# Editing a minibinder against a Bacillota amidohydrolase

The target is an amidohydrolase from Bacillota.

Target sequence: HLDDVDFVFGTHLASNIEVGKLGVTEGPQSASCDIFKIRVLGQGAHASTPHLGRDAVVATSNIVLELQNIVSRQIGPLDEGLISIGKIWSGTRYNVVASEGIIEGTVRAFSQETREFILEKVETIAELTAKIHGCSIEFENYDAAAPLINEKDKTLYYQEIAGQIVGEDNVIRDLEKSLGAEDFADYLAVVPGTFIKVGSKSSSKNSYPHHHNLFDIDERCLYIETQSYVDLVTKTLI

Starting binder: SIREKISDFLNLLRRLQRDSGESSSSPFLFIKKSGDGDSLEVIIEFPDGIEYVLILSKDGNIEIIERRFDRR

Here is the predicted structure of the unmutated complex.
Amino acid sequence: HLDDVDFVFGTHLASNIEVGKLGVTEGPQSASCDIFKIRVLGQGAHASTPHLGRDAVVATSNIVLELQNIVSRQIGPLDEGLISIGKIWSGTRYNVVASEGIIEGTVRAFSQETREFILEKVETIAELTAKIHGCSIEFENYDAAAPLINEKDKTLYYQEIAGQIVGEDNVIRDLEKSLGAEDFADYLAVVPGTFIKVGSKSSSKNSYPHHHNLFDIDERCLYIETQSYVDLVTKTLI
Amino acid sequence: SIREKISDFLNLLRRLQRDSGESSSSPFLFIKKSGDGDSLEVIIEFPDGIEYVLILSKDGNIEIIERRFDRR
């Protein structure tokens, strides 16, 4: 149904923002997320004759370290990107040159250009590093989310509405970016719109102990969220 | 007024969402303007797989269409 859509708006409750506030900021707000897997293919041999094999432990270990250069040396200093390698394994027994290694990690970026650049470099560097050690690779990438980028005109449009509902002093126009992914980002990649944070934190931040049952959602934030949609639709119809 | 009708509908949907025990996840709003500018099509997408399509006209008429699709 996106083919015909002119604008999209999404909201999310934000427990780090006080009830009574609405936050929306132009530009990148949530990082993309990609999950990659590198399988390193070597050749086994007895550990006493390593020259008859192609050591996947060595290749896998070197790939992990070489990938660190992408963020530190290859993306622009003002571009934001992150590679995290959360899993590495290789080998079966202490006396066997390993024939296989696995690297699993994530890539996060705040632009599609940086995201694509990092992913290309992950694959290329992994291939070349493996080749130095006589190994080859298989590369897989599992796309989870696009970077969330709020469009300027729709952000300004919503900020005016928000100011009328909560007061200008309670509209947050400079939200900090988050490295967490958001499903709404995929809509913003193809349709103009903006993604809003609705404050859900208790209005009395100093009066509630940790065990107080007011950790539940304050219904006032849901009312404010609904009012923003009502006013948005009404203003757009006129 | 059309504002009151929209507000009544959205408040009703919020109550039903909360009573169902579903997540407090916020719905997404998709807006399409008619070519002549006299009407607005608003799609409200809930995480439980239910969509509501509101066709709003400047003369105050509202048409509401419920749609369903497979979850996940």
């Amino acid at each position: 149904h996106l083919d015909d859509v002119d604008f999209v708006f999404g909201t999310h409750l934000a427990s780090n923002i006080e009830v009574g506030k609405l936050g929306v900021t132009e530009g990148p707000q949530s990082a993309s997320c990609d999950i990659f897997k590198i399988r390193v293919l070597g050749q086994g041999a007895h550990a006493s004759t390593p020259h008859l094999g192609r050591d996947a432990v060595v290749a896998t270990s070197n790939i992990v370290l070489e990938l660190q250069n992408i963020v530190s040396r290859q993306i622009g200093p003002l571009d934001e990107g992150l590679i995290s390698i959360g899993k590495i394994w290789s080998g079966t027994r202490y006396n066997v040159v390993a024939s296989e290694g696995i690297i699993e990690g994530t890539v996060r970026a705040f632009s599609q250009e940086t995201r694509e650049f990092i992913l290309e470099k992950v694959e290329t560097i992994a291939e070349l590093t493996a080749k130095i050690h006589g190994c080859s690779i298989e590369f897989e990438n599992y796309d989870a989310a696009a970077p969330l980028i709020n469009e300027k005109d729709k952000t300004l449009y919503y900020q005016e509405i928000a100011g009328q509902i909560v007061g200008e002093d309670n509209v947050i126009r400079d939200l900090e970016k988050s490295l967490g992914a958001e499903d709404f980002a995929d809509y913003l990649a193809v349709v103009p719109g903006t993604f809003i944070k609705v404050g859900s934190k208790s209005s009395s931040k100093n009066s509630y102990p940790h065990h107080h049952n007011l950790f539940d959602i304050d219904e006032r934030c849901l009312y404010i969220e609904t009012q923003s949609y009502v006013d948005l639709v009404t203003k757009t119809l006129i | 007024s059309i504002r009151e009708k929209i507000s009544d509908f959205l408040n009703l949907l919020r109550r039903l969402q909360r009573d169902s025990g579903e997540s407090s996840s916020s719905p997404f709003l998709f807006i399409k303007k008619s070519g002549d500018g006299d009407s607005l099509e608003v799609i409200i997408e809930f995480p439980d797989g239910i969509e509501y399509v509101l066709i709003l006209s400047k003369d105050g008429n509202i048409e509401i269409i419920e749609r369903r699709f497979d979850r996940r």

Every complex described here is a computed model, and every binding outcome is a prediction rather than a measurement.

## F30H

The edit F30H falls in the binder's first strand, where F30 lies against target L2, V5, V8 and Y187. The design ranks about level with the starting binder, which remains the incumbent. Histidine reaches the same residues, so this patch appears to accept a more polar ring.

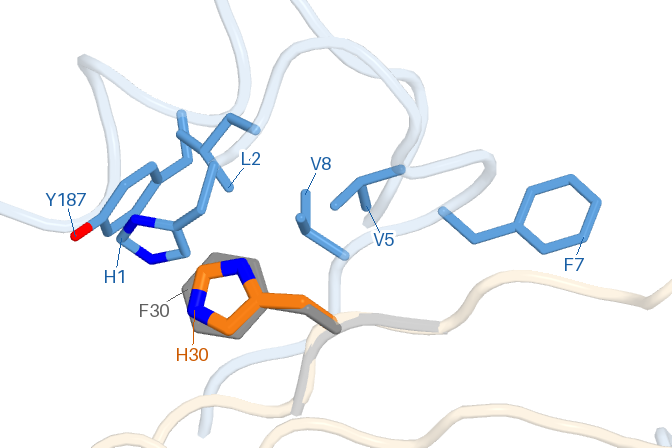
Binder edit F30H, with the old side chain gray, the new one orange, and target residues including L2, V5, V8 and Y187 blue. The close-ups each come from a single predicted structure, whose polar contacts are dashed; the text follows the consensus of the predictions, so the two can differ.

## I6L

In the binder's first helix, I6L reshapes a side chain that touches target V230. The calculation favors this design, and it becomes the incumbent. Leucine keeps V230 and adds target V233, while binder R3 and S7 gain hydrogen bonds to target Q227. Moving the branch point away from the backbone probably lets the binder and target helices fit more closely.

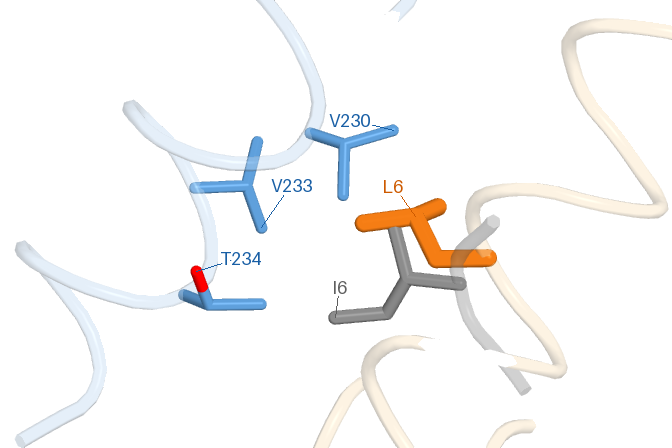
Binder edit I6L beside target V230, V233 and T234.

## F28Y

F28Y adds a hydroxyl to a ring in the binder's first strand that contacts target G10, F184 and Y187. The ranking hardly moves, and the incumbent stays. Tyrosine retains those neighbors and hydrogen-bonds to target D183, a gain that may merely repay the cost of taking the hydroxyl out of water.

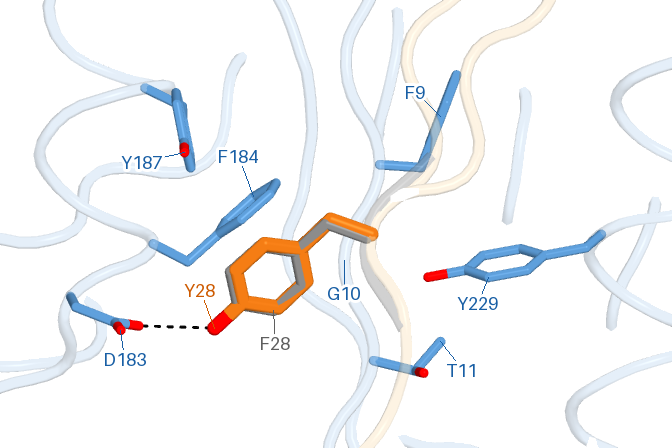
Binder edit F28Y with target G10, D183, F184 and Y187.

## K33D

Binder K33, in the first strand, leans on target F7 and makes a backbone hydrogen bond to target D6; K33D reverses its charge. The calculation has no real preference, so lysine stays. Aspartate loses F7 but preserves the backbone bond, suggesting that the main chain matters most here.

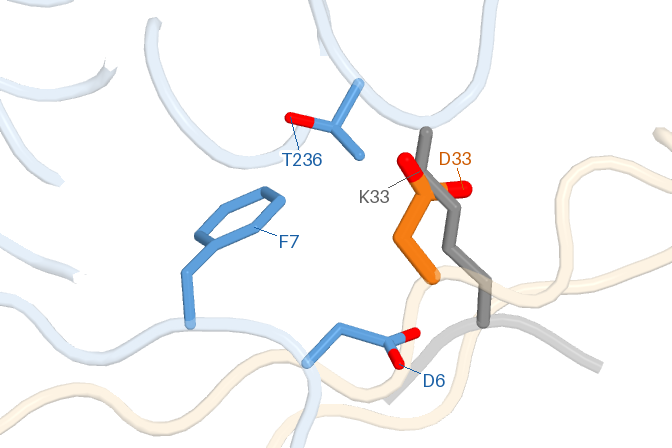
Binder edit K33D near target D6, F7 and T236.

## L6Y

L6Y puts an aromatic ring where the binder's helical leucine meets target V230 and V233. This design is inferior by the score, and leucine is retained. Tyrosine touches target T234 instead, and binder R3 loses its salt bridge to target D231. The ring is probably too large for the site and shifts the helix.

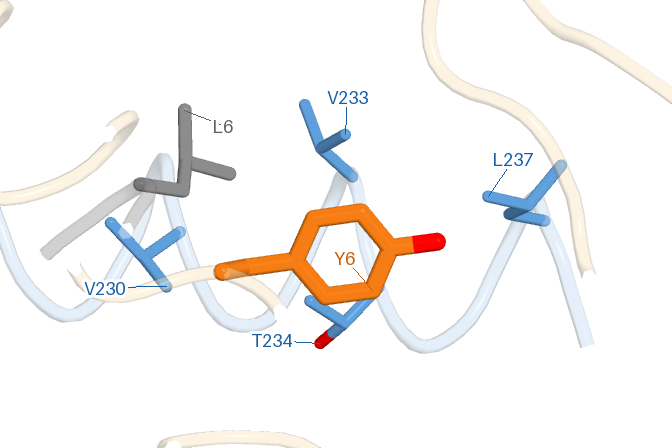
Binder edit L6Y with target V230, V233, T234 and L237.

## S26T and I31H

S26T alters a binder loop residue that touches target T11 and hydrogen-bonds to E225. I31H replaces a first-strand residue whose backbone pairs with target D6 and F7 while its side chain meets F7 and F9. The design ranks far lower than the incumbent, and both edits are dropped.

Binder H31 loses the strand pairing and the aromatic neighbors, turning to target D4, while T26 trades the serine's contacts for a backbone hydrogen bond to target Y229. A polar ring disrupting the paired strand is a plausible cause, but neither edit is tested alone.

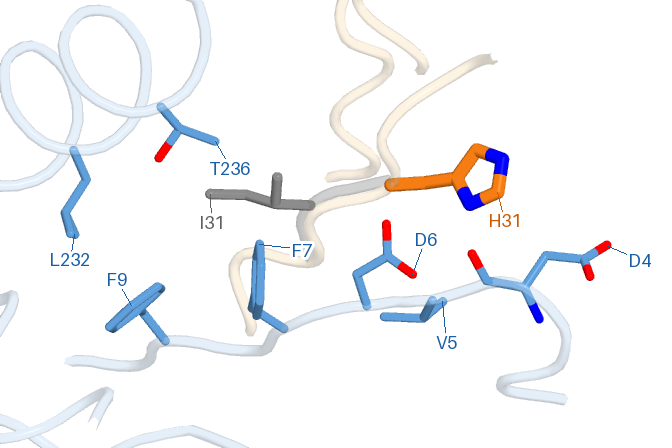
Binder edit I31H among target D4, D6, F7 and F9.

## L40W

On the binder's second strand, L40W enlarges a residue resting against target V233, T236 and L237. The calculation disfavors it, so the incumbent stands. Tryptophan keeps T236 and L237, but both it and binder L56 lose V233. Its bulk may hold the sheet away from the target helix.

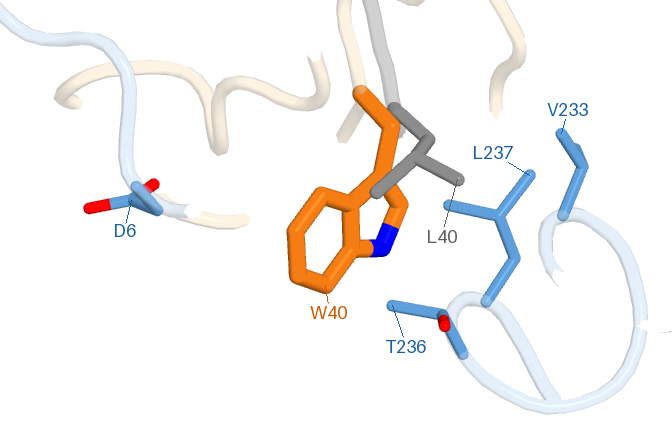
Binder edit L40W beside target V233, T236 and L237.

## I31M

I31M puts a flexible, nonpolar side chain at the binder strand position that contacts target F7 and F9, and also L232 in the incumbent. By the score the two designs are comparable, and isoleucine stays. Methionine preserves those contacts and the backbone pairing, and extends to target V233 and T236. The cost of ordering a flexible chain may offset its reach.

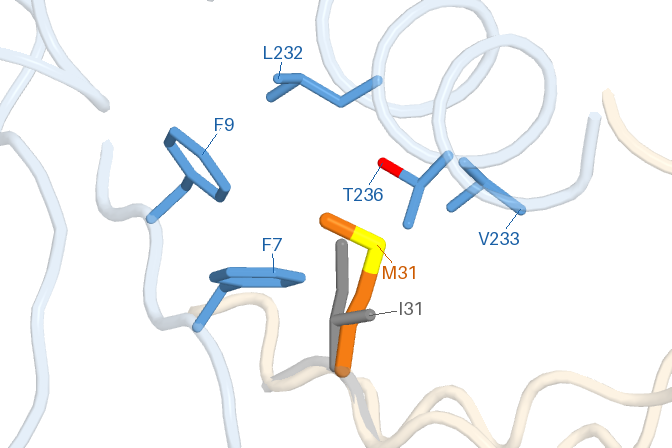
Binder edit I31M with target F7, F9, L232, V233 and T236.

## F30L

F30L removes the binder's first-strand ring from its place against target L2, V5, V8 and Y187. The rank is essentially unchanged, and the edit is not kept. Leucine gives up L2 but holds the rest, so an aromatic ring seems dispensable here.

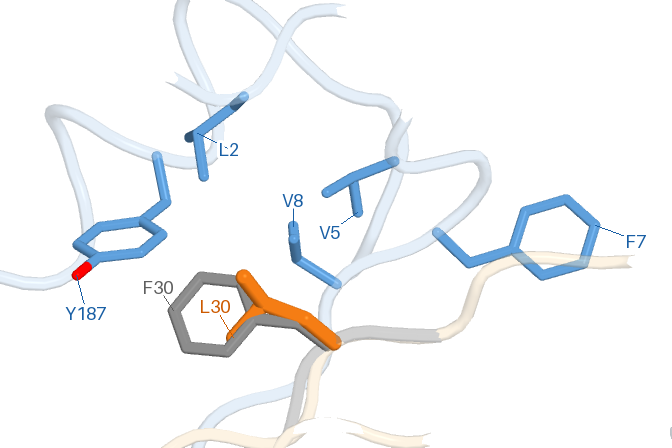
Binder edit F30L near target L2, V5, V8 and Y187.

## R3A and F28L

R3A truncates a binder helix residue that forms a salt bridge with target D231, hydrogen-bonds to Q227 and touches V230 and T234. F28L shrinks the strand residue beside target G10, F184 and Y187. The pair is neither favored nor disfavored, leaving the incumbent in place.

Alanine only grazes V230 and T234, while leucine retains F184 and Y187. The arginine's links look expendable, although new hydrogen bonds from binder N11 to target T226 and from binder S26 to target T11 may compensate.

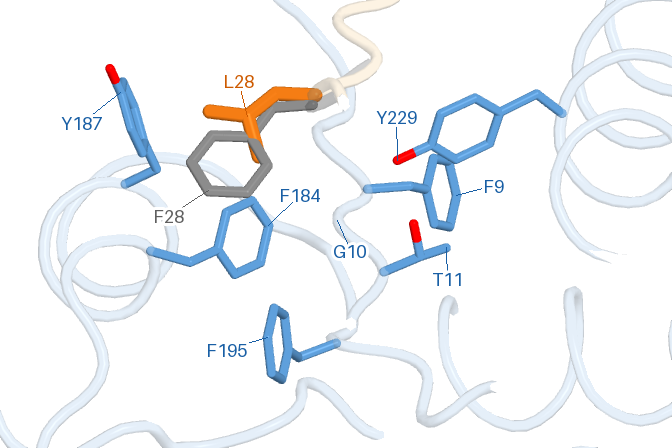
Binder edit F28L with target G10, F184 and Y187.

## R18Y and F28Y

R18Y replaces an arginine in the binder's first helix that forms a salt bridge with target E219. With it comes F28Y, again at the strand position facing target G10, F184 and Y187. The design ranks higher, and both edits pass into the new incumbent.

Binder Y18 lies against target D218 and L222 and hydrogen-bonds to D218. Binder Y28 contacts F184 and Y187, this time without the bond to D183. Since F28Y alone makes little difference, R18Y probably supplies the gain, though the edits could cooperate. Tyrosine seems suited to this mixed surface, offering a ring to the leucine and a hydrogen-bond donor to the aspartate.

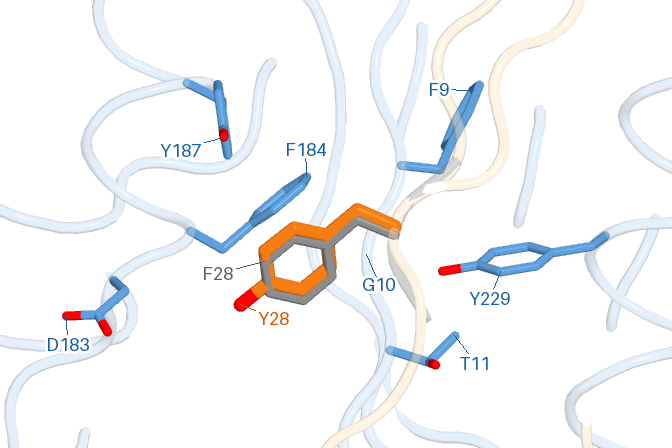
Binder edit F28Y beside target D183, F184 and Y187.

## N11G

N11G removes a side chain from the binder's helix, where N11 now hydrogen-bonds to target T226. The result is inferior by the score, and asparagine stays. Glycine scarcely reaches T226, and binder L10 and R14 lose contact with it too. Both the missing bond and glycine's tendency to loosen helices could contribute.

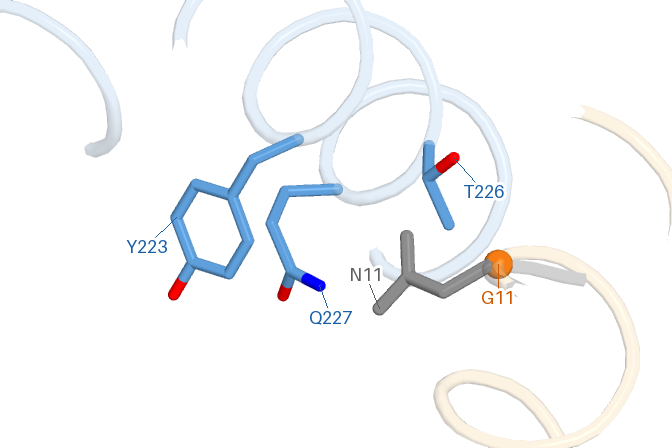
Binder edit N11G with target Y223, T226 and Q227.

## S24Q

S24Q lengthens a binder loop residue that only brushes target H12. The design ranks alongside the incumbent and is not adopted. Glutamine makes glancing contact with target H12 and I217, so the position is probably too peripheral to matter much.

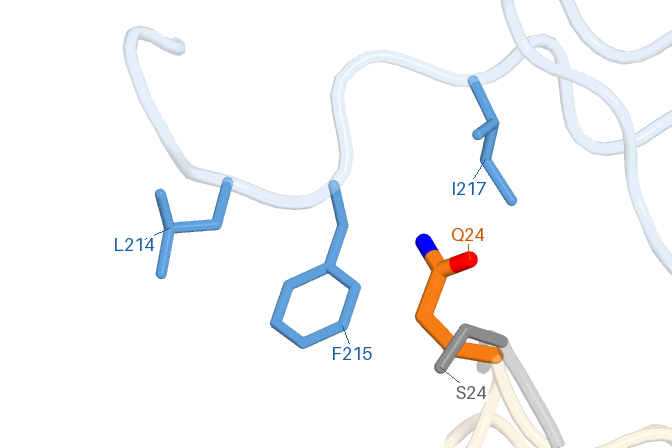
Binder edit S24Q near target L214, F215 and I217.

## L10F and S26T

L10F enlarges a binder helix residue touching target T226, while S26T adds a methyl group to the loop serine that meets target T11 and hydrogen-bonds to E225. This combination is disfavored by the calculation, and neither edit is kept.

Phenylalanine spreads over target T226, Y229 and V230. Threonine bonds to the T11 backbone and still touches E225, but without the hydrogen bond. Binder S7 and N11 also lose their bonds to target Q227 and T226. These polar losses may outweigh the added packing. S26T appears in both this design and an earlier lower-ranking one, but its own effect remains unresolved.

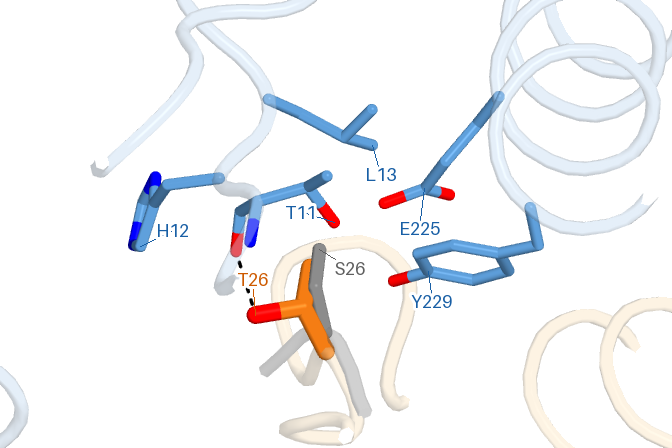
Binder edit S26T with target T11, E225 and Y229.

## R14L and S25G

R14L removes the charge from a binder helix residue that lies along target L222 and T226 and forms a salt bridge with E225. S25G changes a binder loop residue with no lasting target contact. The design ranks lower, and the incumbent holds.

Leucine touches target L222, E225, T226 and Y229 but cannot make the salt bridge, and glycine still finds no stable partner. The lost charge pair, a floppier loop, or both could be responsible.

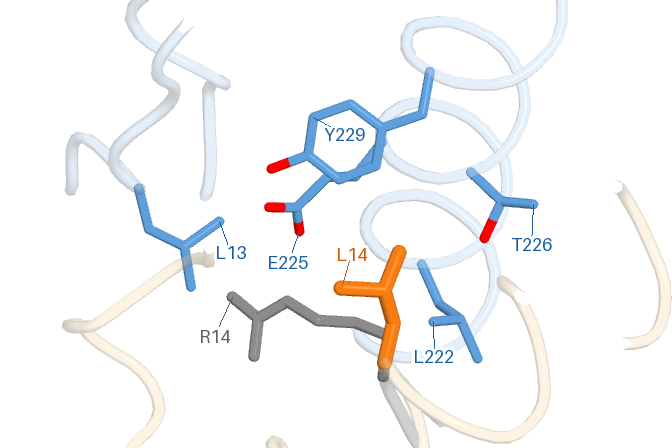
Binder edit R14L beside target L222, E225, T226 and Y229.

## The design carrying I6L, R18Y and F28Y

The best design overall carries I6L, R18Y and F28Y. It ranks far higher than the starting binder, and its interface is predicted with confidence.

Final binder: SIREKLSDFLNLLRRLQYDSGESSSSPYLFIKKSGDGDSLEVIIEFPDGIEYVLILSKDGNIEIIERRFDRR

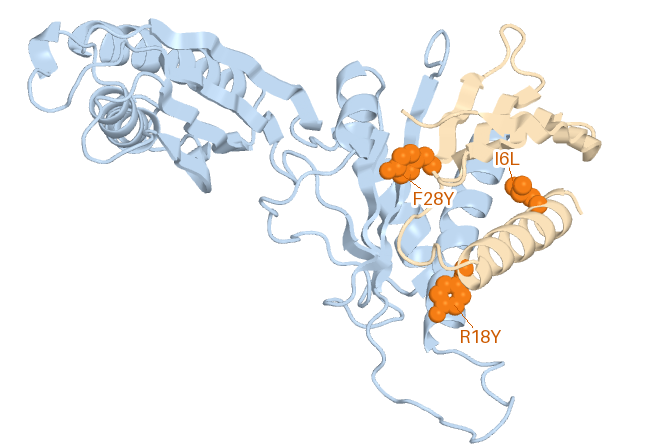
The final complex, with the target pale blue, the binder pale orange, and side chains that differ from the start as orange spheres.

The predictions favor a binder that pairs a strand with target D6, F7 and F9 and lays a helix along the target helix running from D218 to L237. Binder L29 and I31 supply the backbone pairing and nonpolar packing, with methionine also tolerated at 31. Positions 28 and 30 both meet target Y187 and are permissive: phenylalanine, tyrosine or leucine serves at 28, and phenylalanine, histidine or leucine at 30.

Against target V233, the calculation prefers leucine at binder positions 6 and 40. Along the binder helix, the favored design has asparagine at 11 for target T226, arginine at 14 for E225, and tyrosine at 18 for D218 and L222. The predictions argue against bulky aromatics at binder positions 6 and 40 and against glycine at 11. Less certainly, because the edits come in pairs, they also discourage histidine at 31, threonine at 26, phenylalanine at 10, and leucine at 14 with glycine at 25.